# Nanobody design against a Turicibacter dTTP/UTP pyrophosphatase

Target, dTTP/UTP pyrophosphatase from Turicibacter: MGIILASQSPRRKELLELAGIEHRVVVSAVDEVMDADLDVAGQVQDLAIQKACAVADLFESETVIGADTIVVCDGKILGKPKNEEDAFNTLKNLSGRKHQVMTGVSIINKEKELLTSFVNITDVEFYYVTDEWILNYIKSGEPMDKAGSYGIQGKGFELVKSISGDYYSVMGLPIAQLKRTLTHLNLI

Starting nanobody, numbered sequentially rather than by an antibody scheme: EVQLLESGGGLVQPGGSLRLSCAASGRSFSTFNMAWFRQAPGKERELVSEINQFGYTNYADSVKGRFTISRDNSKNTLYLQMNSLKPEDTAVYYCNAITIYRKKLNKYWGQGTLVTVSS

All structures and binding outcomes here come from computation, not experiment.

1. The first candidate changed the binder's Lys103 to Tyr in CDR3. The lysine formed a salt bridge with target Glu60 and lay against target Lys110, hydrogen-bonding to it through the backbone. The mutation pushed predicted binding downward from the parent, here the starting design. No reliable binding mode emerged, perhaps because tyrosine could not supply the positive charge for Glu60.

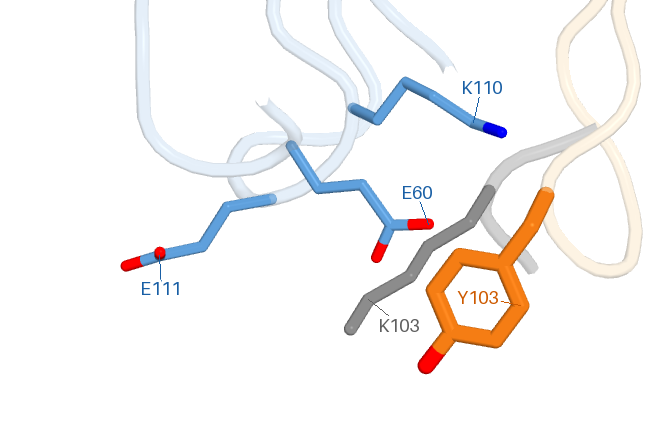
Lys103 to Tyr with target Glu60, Lys110 and Glu111; close-ups show the old side chain in gray, the new one in orange and target residues in blue. Each close-up shows one of several predicted models, with close polar atoms joined by dashes; the discussion ignores those that don't recur across predictions.

2. Asn52 to Arg replaced a CDR2 residue that only grazed target Thr116 and Ser117. In this variant, predicted recognition of the target was poorer. Its placement was uncertain, so contacts offered no explanation, though a long, charged side chain may have been hard to fit beside that strand.

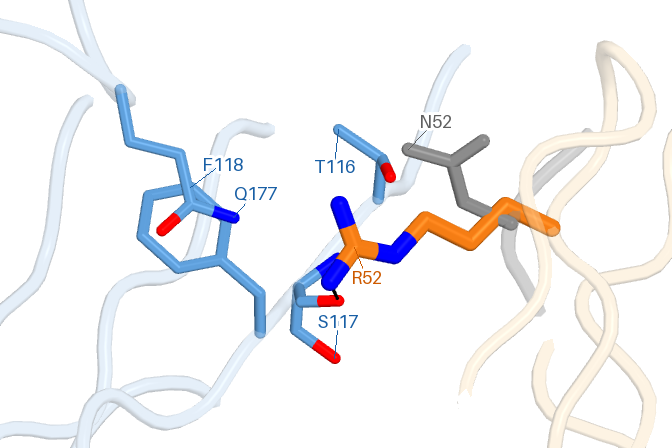
Asn52 to Arg, with target Thr116, Ser117, Phe118 and Gln177.

3. Gln53 to Ser in CDR2 came with Ile98 to Gly in CDR3. Gln53 brushed target Leu114, Leu115 and Leu185, while Ile98 rested on Leu115. In terms of predicted binding, the pair was a step backward. The complex could not be modelled with confidence. Glycine would remove hydrophobic cover from Leu115, but neither mutation was tested alone.

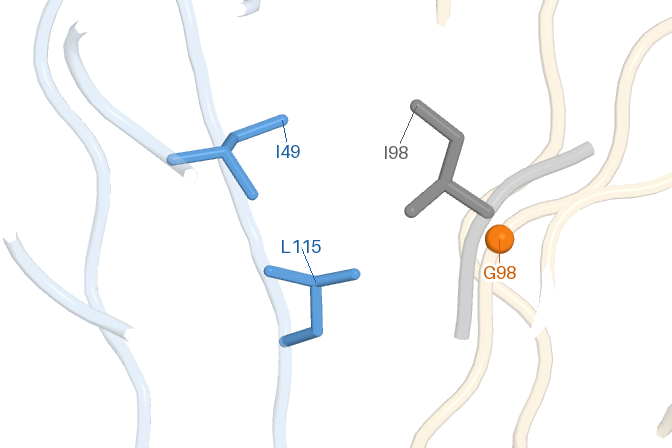
Ile98 to Gly, with target Ile49 and Leu115.

4. This candidate combined Asn33 to Gln in CDR1 with Phe54 to Asn in CDR2. Asn33 lay against target Leu115 and Thr116 and hydrogen-bonded to the Leu115 backbone; Phe54 leaned on target Leu185. The computed verdict was strongly beneficial, and the candidate became the parent. Gln33 bonded to the backbone of target Ser117, while Asn54 only skimmed target His184 and Leu185. The binder's Gln53 took up a bond to the Leu115 backbone, and its Glu44 met target Leu38 and Asp39. Better hydrogen bonding along the strand may explain the gain, although the credit belonged to the pair.

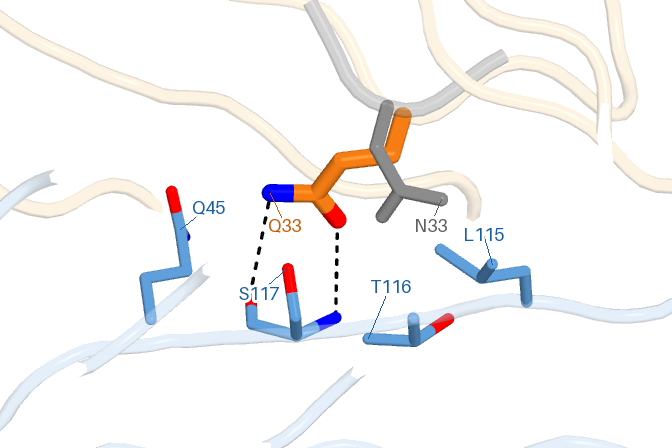
Asn33 to Gln, with target Gln45, Leu115, Thr116 and Ser117.

5. Arg102 to Asp reversed the charge of a CDR3 residue whose backbone hydrogen-bonded to target Glu113. Predicted binding stayed essentially level, and the parent was kept. Asp102 made the same bond, which suggested that the main chain mattered more here than the side chain.

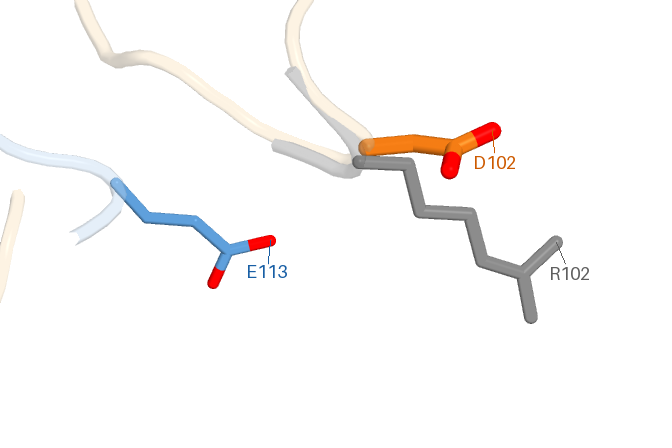
Arg102 to Asp, with target Glu113.

6. Tyr56 to Trp in CDR2 was paired with Tyr101 to Val in CDR3. Tyr56 sat against target His184, and Tyr101 had marginal contact with target Glu113. Modelled recognition of the target was poorer. Trp56 spread across Gln177, Arg180 and His184 of the target helix, while Val101 remained peripheral. The broader contact did not explain the loss, which could have come from either mutation.

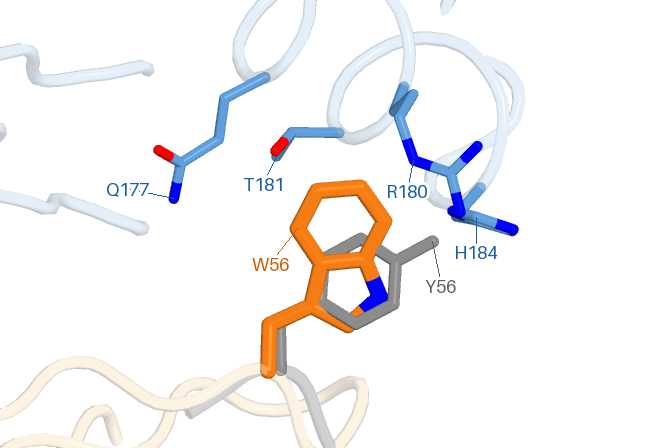
Tyr56 to Trp, with target Gln177, Arg180, Thr181 and His184.

7. Ile100 to Met and Tyr101 to Lys altered neighbors in CDR3. Ile100 nestled among target Ile108, Lys110, Glu113 and Leu115, while Tyr101 grazed Glu113. For predicted binding, this was a step back from the parent. Met100 lost Ile108, Lys101 formed no salt bridge with Glu113, and the binder's Leu105 picked up Leu115. Unbranched methionine may have fitted the site less well, though the lysine could also have contributed.

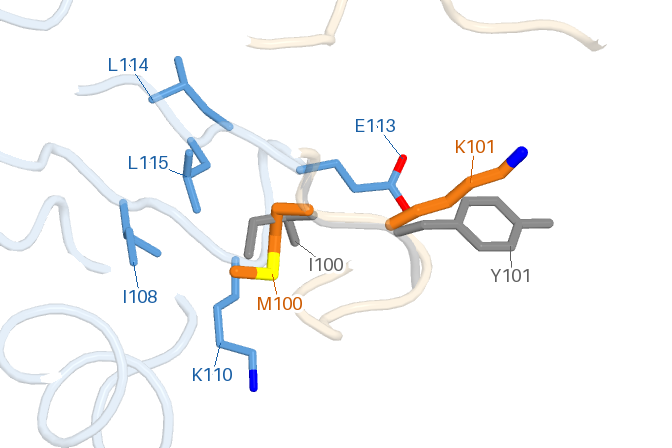
Ile100 to Met and Tyr101 to Lys, with target Ile108, Lys110, Glu113, Leu114 and Leu115.

8. Ile100 to Val, made alone, trimmed one carbon from the side chain that reached target Ile108. The computed verdict was detrimental. Val100 kept target Lys110, Glu113 and Leu115 but, like methionine, missed Ile108, and the binder's Leu105 again met Leu115. The site appeared to need both the branching and the reach of isoleucine.

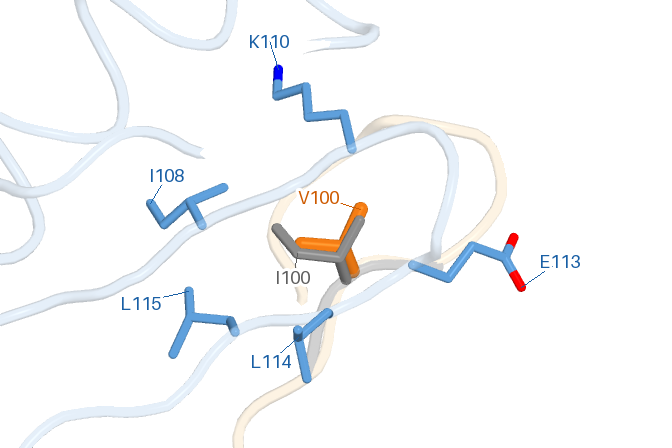
Ile100 to Val, with target Ile108, Lys110, Glu113, Leu114 and Leu115.

9. Ile100 to Val returned alongside Lys103 to Gly, changing the binder's contact with target Ile108 and its partner for target Glu60. The pair drove predicted binding sharply downward, and no dependable complex was obtained. Valine alone had cost less, so losing Lys103 probably added to the damage, through the missing salt bridge or a more flexible loop.

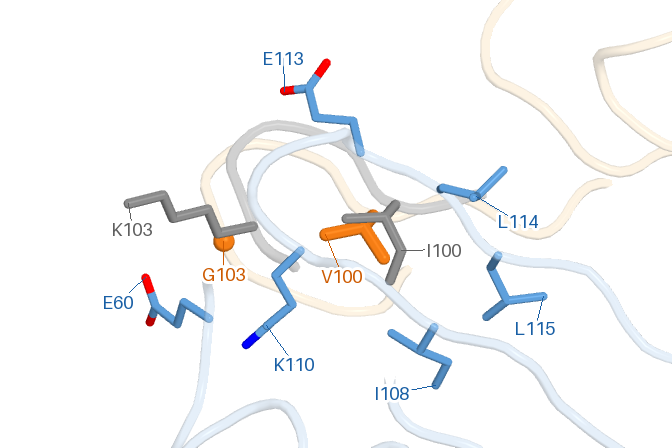
Ile100 to Val and Lys103 to Gly, with target Glu60, Ile108, Lys110, Glu113, Leu114 and Leu115.

10. Asn58 to Gly in CDR2 accompanied Lys104 to Glu in CDR3. Asn58 lightly touched target Phe118, Val119 and Gln177; Lys104 had no lasting contact. Predicted recognition was better, and this candidate became the parent. Neither new residue engaged the target consistently. However, the binder's Leu47 gained a backbone hydrogen bond to target Asp39 and contact with Ala41, and its Asp61 bonded to target Gln100, while its Tyr56 left His184. The benefit seemed indirect, perhaps from the framework settling closer, and could not be assigned to one mutation.

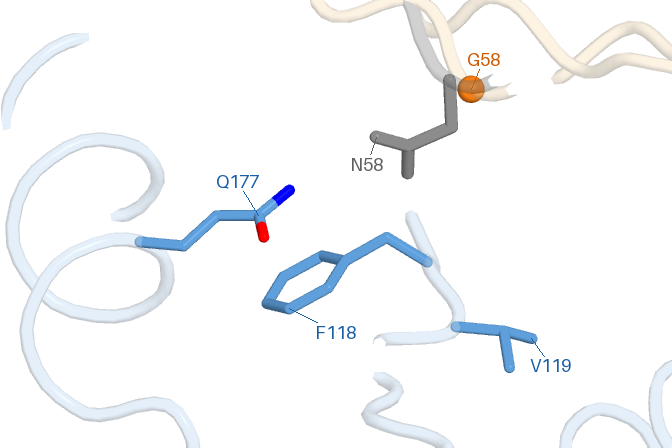
Asn58 to Gly, with target Phe118, Val119 and Gln177.

11. Asn54 to Phe restored the original CDR2 residue, together with Tyr101 to Glu. In this parent, Asn54 rested on target His184, and Tyr101 still skimmed target Glu113. In terms of predicted binding, the candidate lost ground. Phe54 covered His184 and Leu185, while Glu101 stayed at the fringe of Glu113. A preference for a small polar residue at 54 would fit candidate 4, but repulsion between the glutamates was also possible.

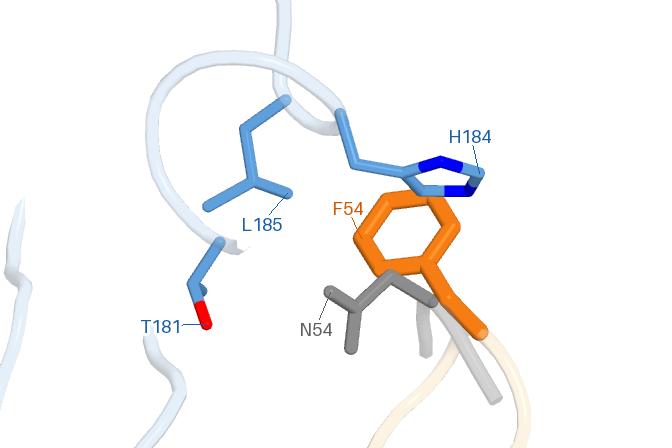
Asn54 to Phe, with target Thr181, His184 and Leu185.

12. Gln33 to Leu was combined with Tyr101 to Arg. Gln33 touched target Leu115 and hydrogen-bonded to Thr116 and the Ser117 backbone; Tyr101 brushed target Glu113. The computed verdict was severely detrimental. Leu33 retained only Leu115, and Arg101 found no stable partner. The binder's Ile100 and Leu105 lost target Ile108 and Ile49, respectively, although its Asn54 gained Leu185. Leucine's inability to make the side-chain hydrogen bonds was a likely cause, with arginine's share unknown.

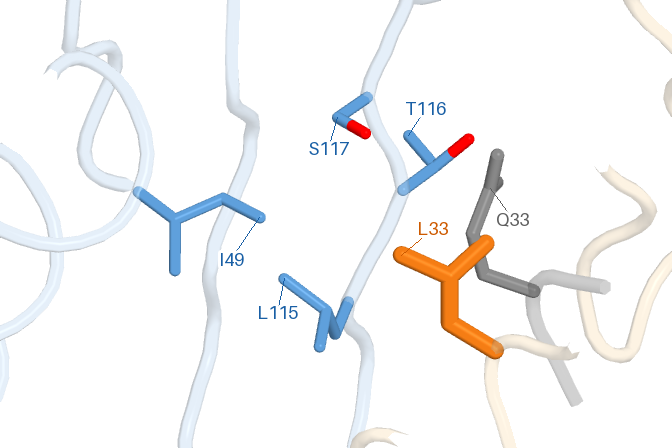
Gln33 to Leu, with target Ile49, Leu115, Thr116 and Ser117.

13. Tyr101 to Trp and Leu105 to Tyr enlarged CDR3 residues that grazed target Glu113 and lay against target Ile49, respectively. Together they lowered predicted binding. Trp101 remained marginal, while Tyr105 covered target Ile49, Cys53 and Leu115. The binder's Gln33, Asn52 and Tyr56 made new contacts, but its Gln33 lost the bond to target Thr116, its Glu50 the bond to the Val119 backbone, and its Leu47 the contact with Ala41. The added bulk may have disturbed the fit elsewhere.

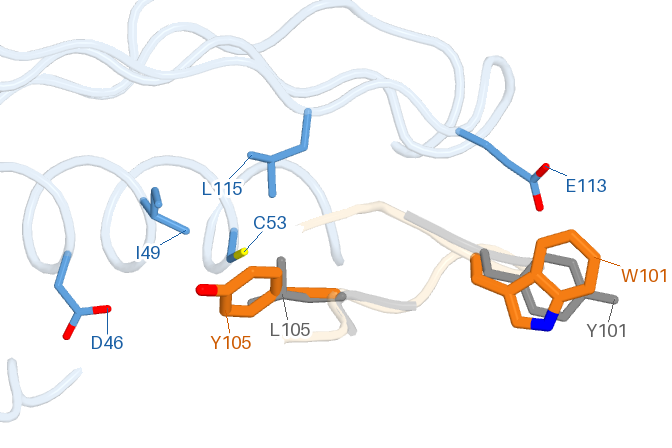
Leu105 to Tyr and Tyr101 to Trp, with target Asp46, Ile49, Cys53, Glu113 and Leu115.

14. Gln53 to Leu replaced a CDR2 residue that hydrogen-bonded to target Thr116 and the Leu115 backbone. Modelled recognition was better, and the candidate became the parent. Leu53 lay against Thr116 and bonded to it through its own backbone. The binder's Asn54 gained packing and a hydrogen bond with target Thr181, and its Leu47 reached target Gly42. Leucine probably added nonpolar contact while letting the loop sit more favorably.

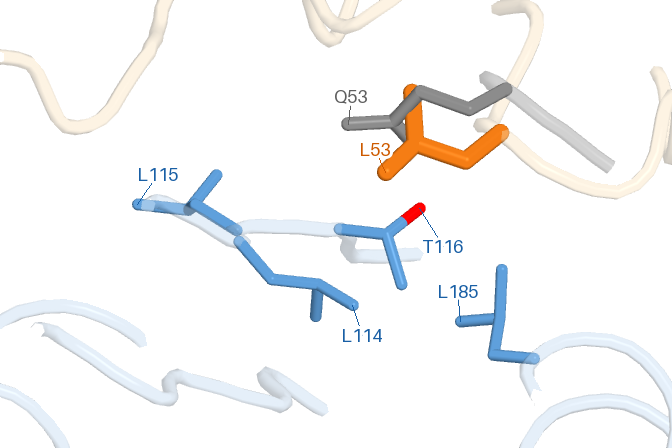
Gln53 to Leu, with target Leu114, Leu115, Thr116 and Leu185.

15. Gln33 to Thr came with Ile98 to Glu. Gln33 ran along target Leu115, Thr116 and Ser117, hydrogen-bonding to the latter two, and Ile98 covered Leu115. For predicted binding, this was a large step backward. No trustworthy arrangement was found. Threonine may have been too short for those bonds, and glutamate would put a charge against a hydrophobic residue; either could have been responsible.

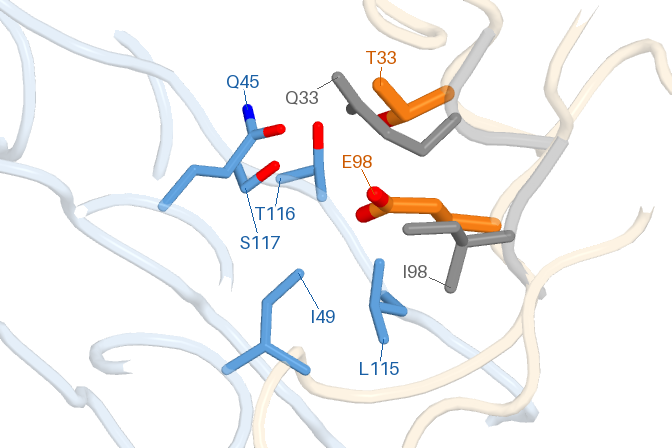
Gln33 to Thr and Ile98 to Glu laid onto the parent's pose, with target Gln45, Ile49, Leu115, Thr116 and Ser117.

16. Glu50 to Val in CDR2 was paired with Lys107 to Asn in CDR3. Glu50 hydrogen-bonded to target Gln45 and the Val119 backbone and touched Phe118; Lys107 formed a salt bridge with target Asp46. The computed verdict was strongly detrimental. Val50 lost regular contact, and Asn107 merely brushed target Leu38. The binder shifted, and its Gln33 lost the bond to target Thr116 and its packing along Thr116 and Ser117. Removing both polar anchors probably loosened the interface, though their separate roles were not resolved.

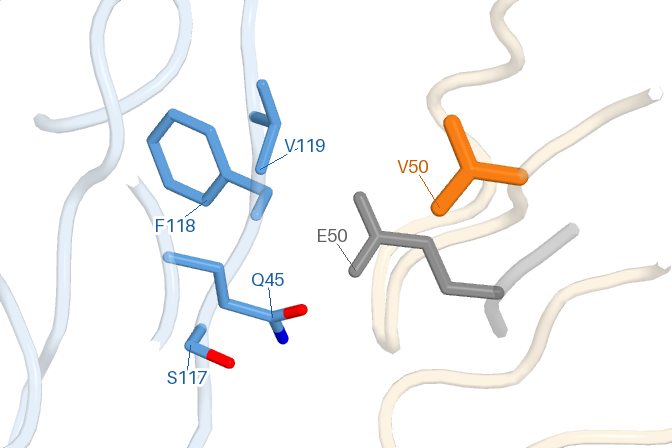
Glu50 to Val, with target Gln45, Ser117, Phe118 and Val119.

Candidate 14 was the best overall, carrying Asn33 to Gln, Gln53 to Leu, Phe54 to Asn, Asn58 to Gly and Lys104 to Glu. Its interface was confidently modelled, and its predicted binding was far better than the starting design's.

Final sequence: EVQLLESGGGLVQPGGSLRLSCAASGRSFSTFQMAWFRQAPGKERELVSEINLNGYTGYADSVKGRFTISRDNSKNTLYLQMNSLKPEDTAVYYCNAITIYRKELNKYWGQGTLVTVSS

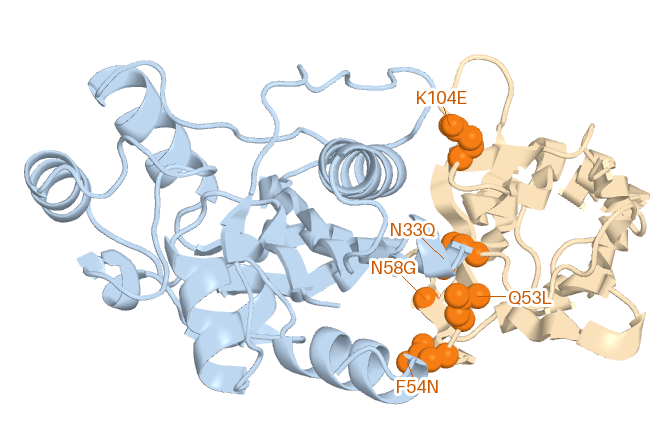
The final complex, with the target in pale blue, the binder in pale orange and side chains that differ from the start as orange spheres.

The predictions favored a binder that combined hydrogen bonding along the target strand from Leu115 to Val119 with well-fitted hydrophobic side chains. On the binder, that meant long polar residues at Gln33 and Glu50, leucine at 53, and aliphatic Ile98, Ile100 and Leu105 over target Leu115, Ile108 and Ile49. The binder's Lys103 and Lys107 supplied positive charges for target Glu60 and Asp46, and its small polar Asn54 met target Thr181. Its framework residues 44 to 47 held the target loop around Asp39. Single mutations supported the choices at 53, 100 and 103; the other preferences rested on paired mutations or contacts alone.

The predictions disfavored arginine at binder position 52, shortening Ile100 and removing the polar anchors. Position 102 tolerated a charge reversal, whereas every candidate that replaced Tyr101 fared worse, always with another mutation present. Larger aromatics at 54, 56 and 105 touched more of the target but appeared in poorer candidates, so the models favored preserving the fit over adding bulk.